# A minibinder against a cyclic-phosphate processing Receiver domain-containing protein

The surface we are looking at is mostly helical, with acidic, basic and hydrophobic side chains close together and loops along one edge. It belongs to a cyclic-phosphate processing Receiver domain-containing protein, shown here as a chain that may be just one of its domains. Every structure and outcome that follows was computed rather than measured, with binding judged from models of the complex.

The target sequence: MNGLFLDDERNPEDVTWLTYPSGVEWTVVRTFRAFTQALLEATSGFDLISFDHDLMDFEASGREMTGYTCFKWVEDRCLDGLMVLPECLVHSKNGVGGKNIACHYDNLRRHLHGA

The starting binder, 67 residues long: QFPFAFSFDPGSPLGRRVAAMIFFFQQKAEEGRPRTEEDEEDLEELLQEAIDEGNEELIAALLELFA

A model of the two together, with the target as the first chain:
């Protein structure tokens, strides 16, 4: 099982408030650019993505790239039929931002499956 | 069950994103959850893209989400 872990500071072993599947081979990415690049380059894809929200990742314009930004990028590709929606978990301690990512995931999953 | 009927083409590249956003905001409204600042920024970006395409049907649909 291949996992993609999005966090600007942590590694998967630092997340003690979620239970991940056993035997996950994690790839850790720290920025929006690294996140999208990993998904574009993965020949077999990822089975699981775990999102943080706050990445401290800013464009030259000052726009902050977040876990929300990363999820919306995945959503767009799924809507275009360019990737299959993986299992998505949110490990963010940002309650508002993290919950919103989870809501978007639930909505997209239901929308794609018509349930 | 009633199929959702759109006033725009939900199969076009931009239409797919607008349809997903409409379902998302309907779900939030049903659950009583407020829109976040990121939701509002995303909606504004979609509206600008619809304006740039000159797609009046998408513009009208998106403007209803600002109400």

The binder's first helix lay across the target's D76, L79, D80, C103, N107 and H111. A binder loop passed the target's N100, and the second helix reached toward its H53, R63, T66, Y68, K72 and H104. All mutations were in the binder, and each variant was built on and compared with the working design, the best one up to that point.

## R33E and D39E

Our first variant, R33E with D39E, ranked lower than the start. In the binder's loop, R33 had rested on the target's C103, whereas glutamate found no steady partner. On the second helix, D39 had hydrogen-bonded to the target's N100 and H104. The longer E39 touched both but bonded only to H104, and the binder's K28 also lost its bond to N100. Poorer bonding around that asparagine may explain the drop.

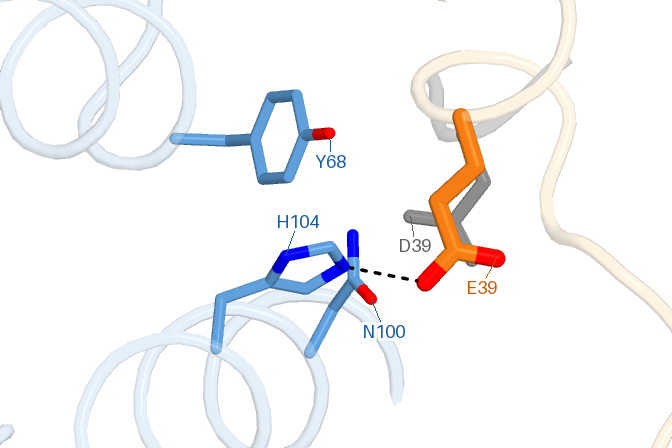
D39E near the target's Y68, N100 and H104, with the old side chain gray, the new one orange and target residues blue. Here and below, any dashes link polar atoms that lie close in one sampled model; the description keeps to bonds found in a majority of the models.

## E38Y and D39H

E38Y with D39H was strongly disfavored by the calculation. The binder's E38 had hydrogen-bonded to the target's H53 and T66, next to the bonds made by D39. Both carboxylates gave way to rings, which probably could not reproduce that geometry, but the model gave no reliable placement in which to check.

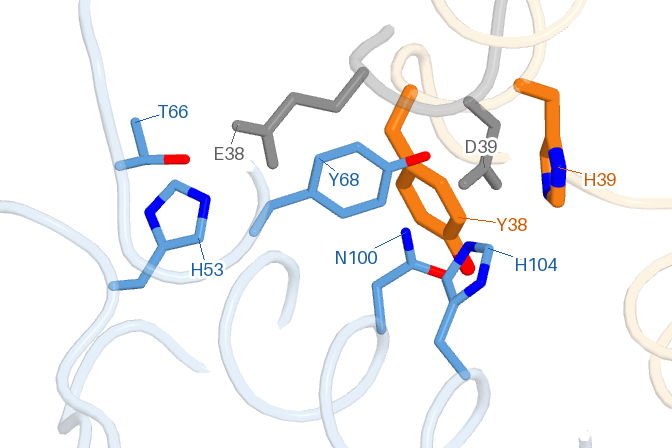
E38Y and D39H laid onto the earlier pose, with the target's H53, T66, Y68, N100 and H104.

## R16P and D42V

The R16P and D42V variant was predicted to bind far worse. The binder's R16 had formed a salt bridge with the target's D80 and bonded to the backbone of L79, while its D42 had paired with the target's K72. Neither replacement carries a charge, and proline tends to disturb helices. No convincing complex emerged.

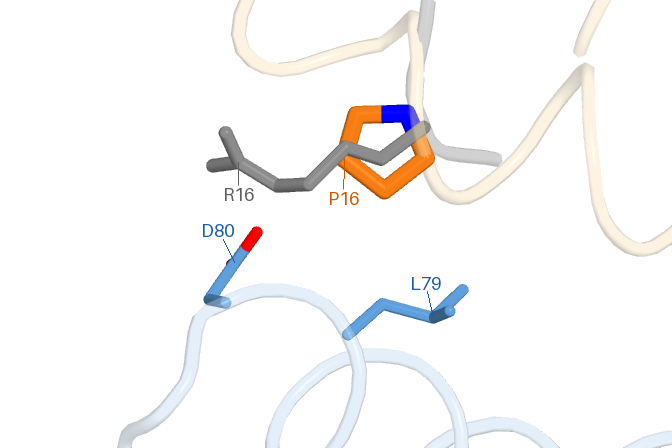
R16P laid onto the earlier pose beside the target's L79 and D80.

## R16N and D39F

R16N with D39F also ranked far lower, leaving the binder's position uncertain. Asparagine is neutral and probably too short to replace arginine at the target's D80. Phenylalanine has no polar group to offer the target's N100 and H104. Either loss could have mattered.

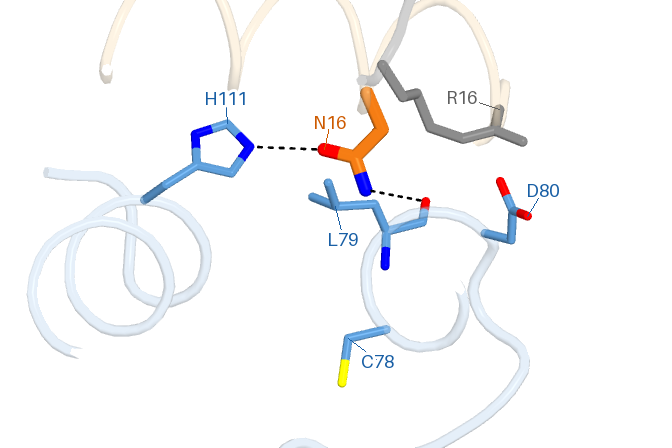
R16N with the target's C78, L79, D80 and H111.

## R16L and F24N

With R16L and F24N, a much weaker binder was expected. Leucine removed the charge facing the target's D80, and asparagine replaced a first-helix ring that had lain against the target's C103, H104 and N107. Without a trustworthy pose, we could not see what either new residue did or divide the blame.

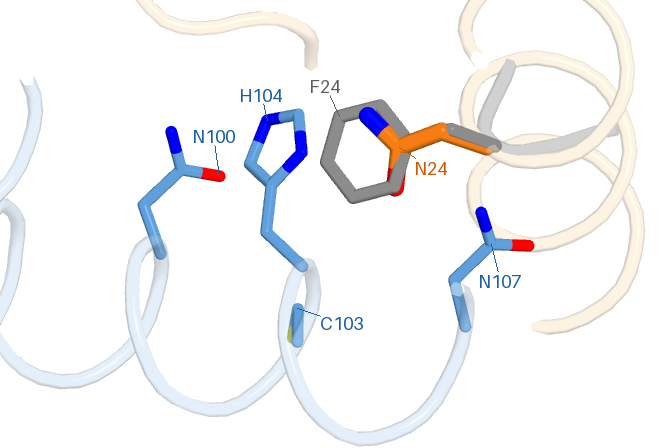
F24N laid onto the earlier pose, with the target's N100, C103, H104 and N107.

## A20L and E38Q

A20L with E38Q ranked about level with the start, which remained the working design. On the first helix, A20 had touched only the target's L79, and leucine extended to E75, L108 and H111 as well. The binder's Q38 stayed against the target's Y68 but lost the bonds to H53 and T66. Elsewhere, the binder gained contacts with the target's R110 and lost some with N100 and C103. Gains and losses may have cancelled.

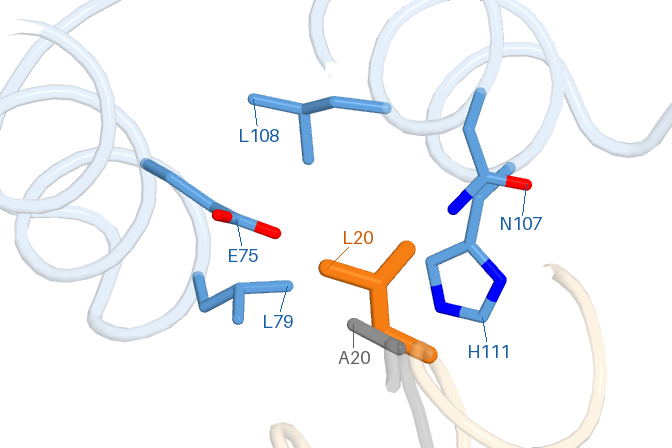
A20L among the target's E75, L79, N107, L108 and H111.

## R17E and F24M

The calculation disfavored R17E with F24M. The binder's R17 had formed salt bridges with the target's D76 and D80, so glutamate would be expected to meet repulsion there. The binder adopted a different pose, in which neither E17 nor M24 held a steady contact with the target.

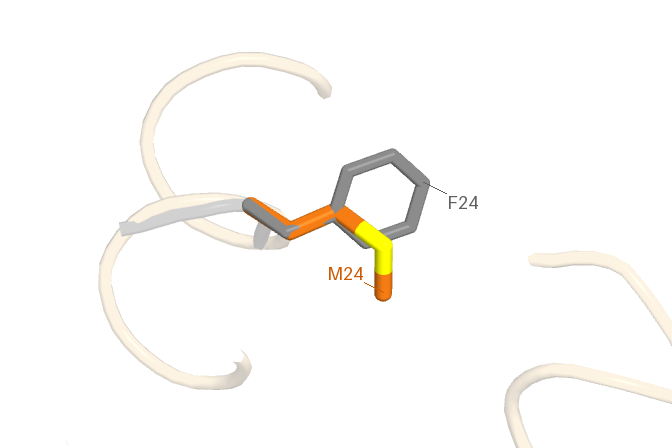
F24M with the old binder laid onto the new pose, where no target residue is close enough to be drawn.

## P3L and A20F

P3L with A20F was predicted to bind better, and it became the working design. Binder position 3, in a loop, made no steady target contact before or after. At position 20, the phenylalanine ring went beyond alanine's contact with the target's L79 to reach E75, N107, L108 and H111. The binder's E31 also gained a salt bridge with the target's R110. Covering that partly hydrophobic patch is a plausible explanation, although A20F was never tested alone.

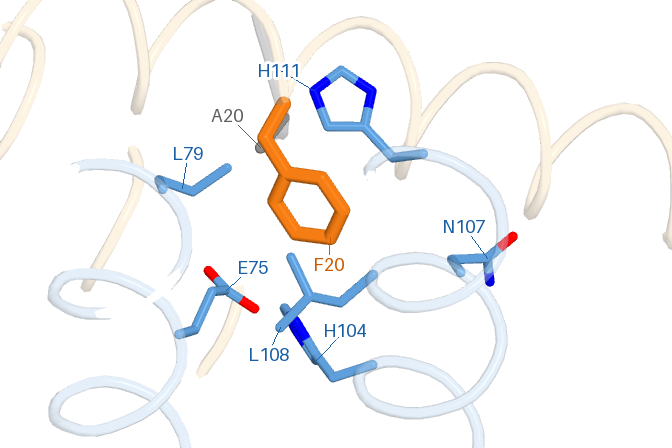
A20F among the target's E75, L79, H104, N107, L108 and H111.

## R17Y and F20D

R17Y with F20D ranked far below the new working design and gave no dependable pose. Tyrosine could not replace arginine's salt bridges to the target's D76 and D80. Aspartate put a negative charge where the ring had met the target's leucines and acidic E75, presumably a poor setting for it.

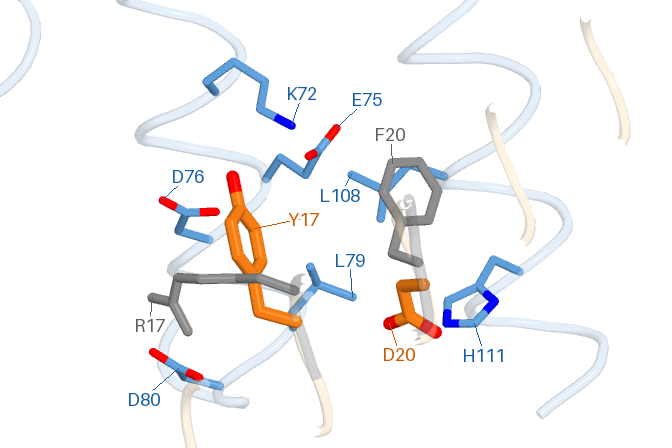
R17Y and F20D laid onto the earlier pose, with the target's E75, D76, L79, D80, L108 and H111.

## T36V and D39H

The calculation heavily disfavored T36V with D39H. In the binder's loop, T36 had hydrogen-bonded to the target's N100, and valine has a similar shape without the hydroxyl. The binder's D39 had by now bonded to the target's Y68 as well as N100 and H104. The complex could not be placed with confidence, perhaps because both mutations disturbed the same polar network.

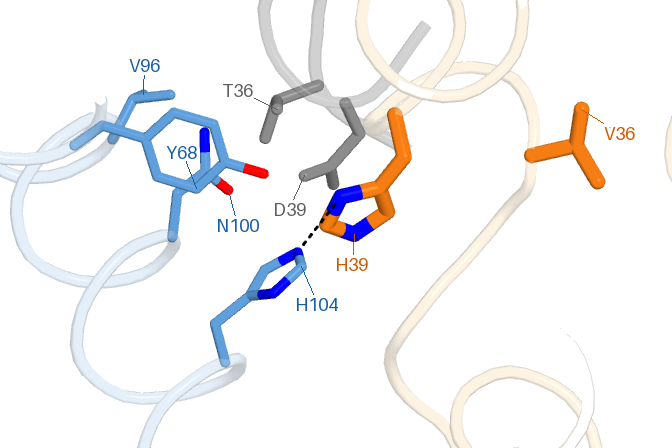
T36V and D39H near the target's Y68, V96, N100 and H104.

## D42L and E45K

D42L with E45K was expected to be a weaker binder. These second-helix acids had formed salt bridges with the target's K72 and R63, respectively. Leucine merely leaned on K72, and lysine made no steady contact, possibly repelled by R63. Farther away, the binder's R16, R17 and K28 each lost some contact with the target.

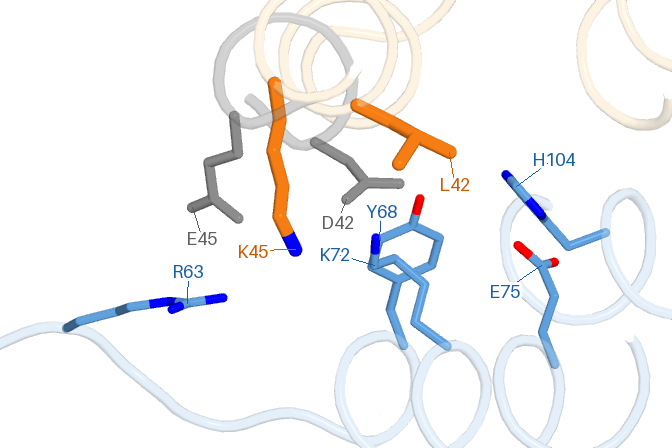
D42L and E45K with the target's R63, Y68, K72, E75 and H104.

## M21Y and Q27W

M21Y with Q27W ranked lower. On the first helix, M21 had only grazed the target, while tyrosine hydrogen-bonded to its K72. Q27 had lain against the target's N107, and tryptophan added C103 and R110. Yet the binder's R16 lost its backbone bond to the target's L79 and its packing on L79 and D80. The larger side chains may have gained locally at the cost of fit further along the helix.

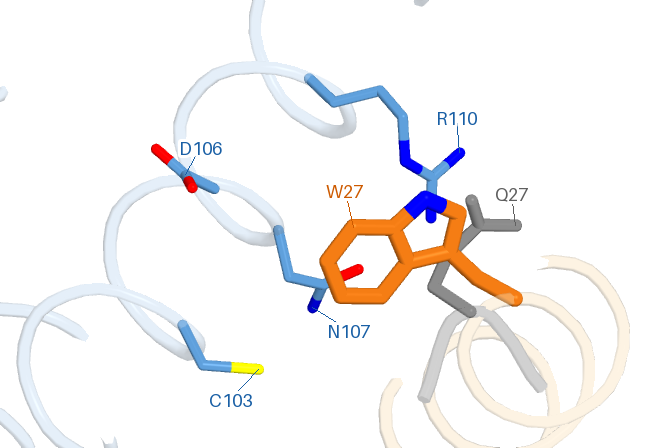
Q27W against the target's C103, D106, N107 and R110.

## E38Y and D39E

Much worse binding was predicted for E38Y with D39E, and no credible pose was found. Tyrosine replaced the carboxylate that had bonded to the target's H53 and T66. Glutamate preserved the charge at binder position 39 but lengthened its reach. As in the first variant, keeping that charge did not protect the design.

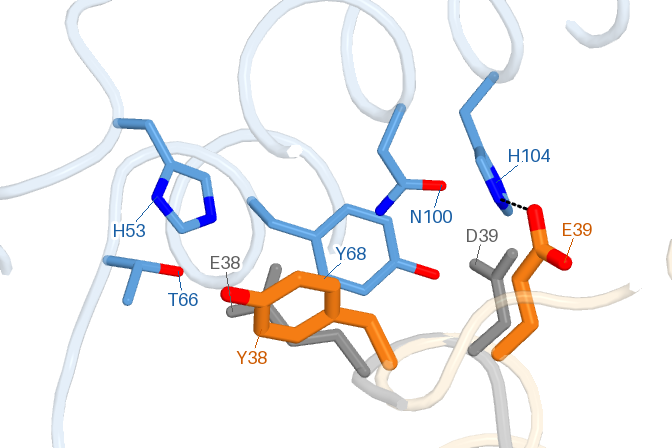
E38Y and D39E with the target's H53, T66, Y68, N100 and H104.

## F20R and F24P

F20R with F24P was strongly disfavored. Both rings had packed against the target's helices around N107. Arginine brought a charge toward the target's L79 and L108, and proline probably strained the binder's first helix. These remain inferences, since the placement was unreliable.

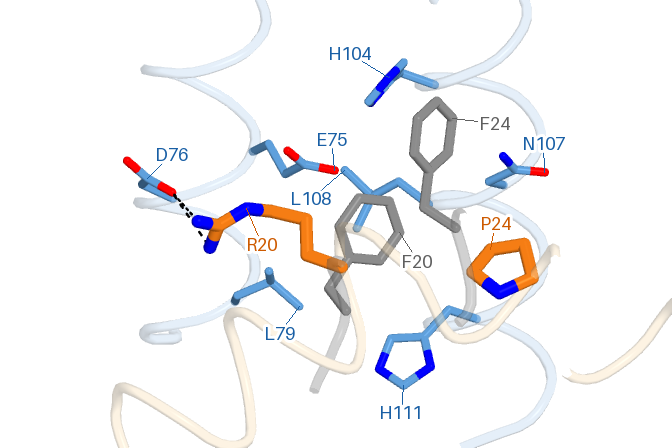
F20R and F24P with the target's E75, D76, L79, H104, N107, L108 and H111.

## M21K and D39F

M21K with D39F ranked far lower, again without a well-defined complex. Lysine introduced a positive charge where methionine had brushed the target's K72, which may have caused repulsion. Phenylalanine removed the group that had bonded to the target's Y68, N100 and H104.

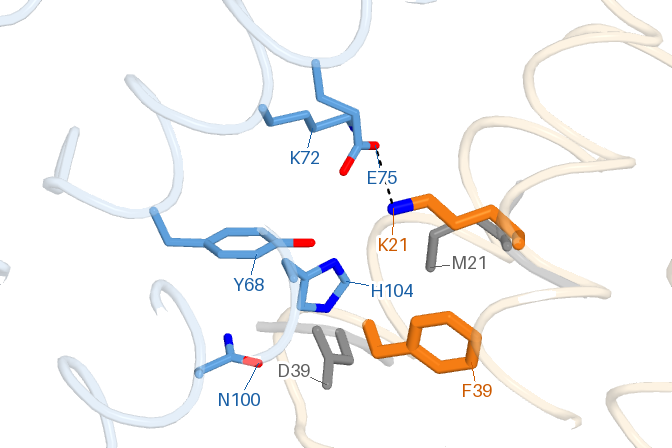
M21K and D39F near the target's Y68, K72, E75, N100 and H104.

## R17Q and F23L

R17Q with F23L was expected to be a far weaker binder. Glutamine can hydrogen-bond but cannot form arginine's salt bridges with the target's D76 and D80. Leucine offers less flat surface than F23 had presented to the target's N107 and H111. The model settled on no clear pose, so the two effects could not be separated.

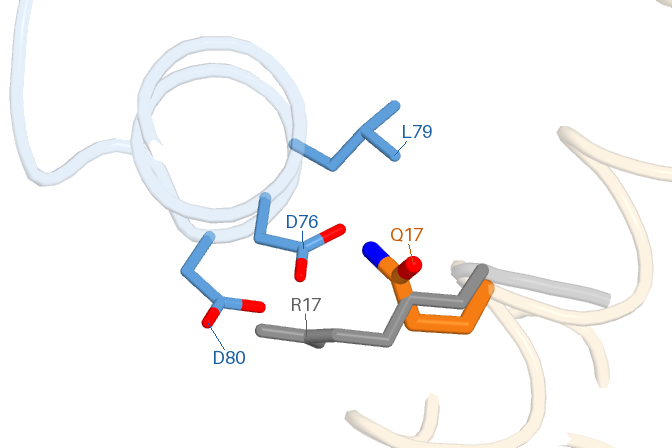
R17Q laid onto the earlier pose beside the target's D76, L79 and D80.

## K28D and R33I

K28D with R33I was predicted to bind worse. From the first helix, K28 had bonded to the target's N100 and, like R33, rested on its C103. Aspartate only skimmed the target's N107, and isoleucine scarcely reached C103. The salt bridge from the binder's E31 to the target's R110 also disappeared. Both replacements may simply have been too short.

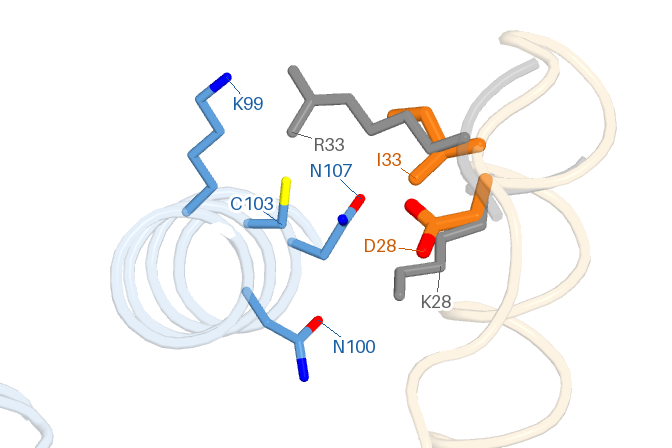
K28D and R33I with the target's K99, N100, C103 and N107.

## D42F and E45S

D42F with E45S left the ranking essentially unchanged, and the working design was kept. The salt bridges to the target's K72 and R63 were both gone, and serine made no steady contact. Phenylalanine, however, lay against the target's Y68 and K72, whereas leucine had earlier reached only K72. That packing may have compensated, or the salt bridges may have contributed little.

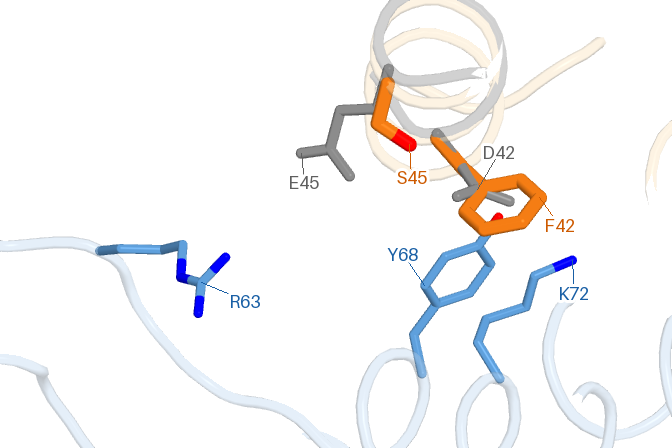
D42F and E45S with the target's R63, Y68 and K72.

## F24N and K28Y

F24N with K28Y ranked far higher and became the working design. Asparagine gave up the ring's packing on the target's C103 and H104 but stayed against N107 and hydrogen-bonded to it. Tyrosine, like lysine before it, bonded to the target's N100 and rested on C103. These contacts alone do not explain so large a gain. The two positions are a helical turn apart, so the smaller residue may have made room for the new ring. F24N had also appeared in a much lower-ranked variant, alongside R16L and without F20, so we could not credit it alone.

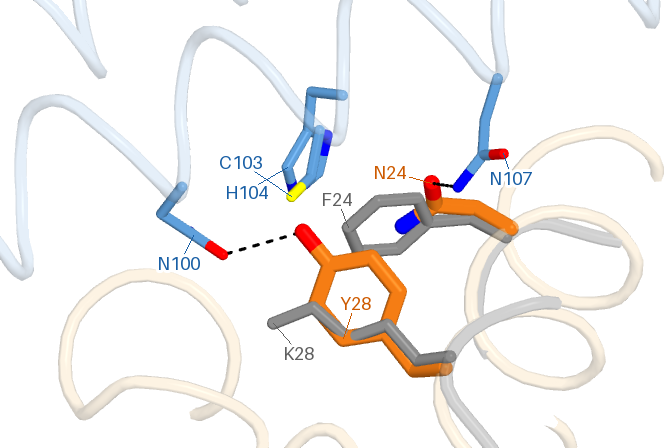
F24N and K28Y against the target's N100, C103, H104 and N107.

## What this target wants from a binder

The best design overall carried P3L, A20F, F24N and K28Y. It was predicted to bind far better than the start, with a confidently modelled interface.

Its sequence: QFLFAFSFDPGSPLGRRVAFMIFNFQQYAEEGRPRTEEDEEDLEELLQEAIDEGNEELIAALLELFA

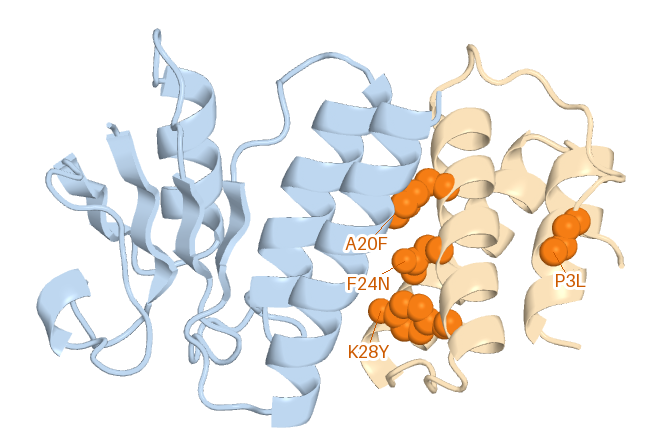
The final complex, with the target pale blue, the binder pale orange and the side chains that differ from the start as orange spheres.

Because mutations always came in pairs, the lessons for single positions are inferences. On the binder's first helix, the predictions favor arginines at 16 and 17, facing the target's D76 and D80, and a large hydrophobic residue at 20, over L79, L108 and H111. They also favor N24 together with Y28, bonding to the target's N107 and N100. The binder's F23 and E31 complete this side at the target's R110.

In the binder's loop and second helix, the predictions favor keeping T36's hydroxyl and, especially, the short carboxylate of D39, which bonded to the target's Y68, N100 and H104. Every variant that replaced D39 ranked lower. Binder positions 38, 42 and 45 seemed more forgiving, since glutamine, phenylalanine and serine, respectively, appeared there in variants that held their rank.

The predictions argue against removing the binder's paired arginines, placing a charge at 20, putting rings at 38 or 39, shortening 28 and 33 together, and introducing proline into the first helix. They favor added bulk only where it fits the target while leaving the existing polar contacts in place.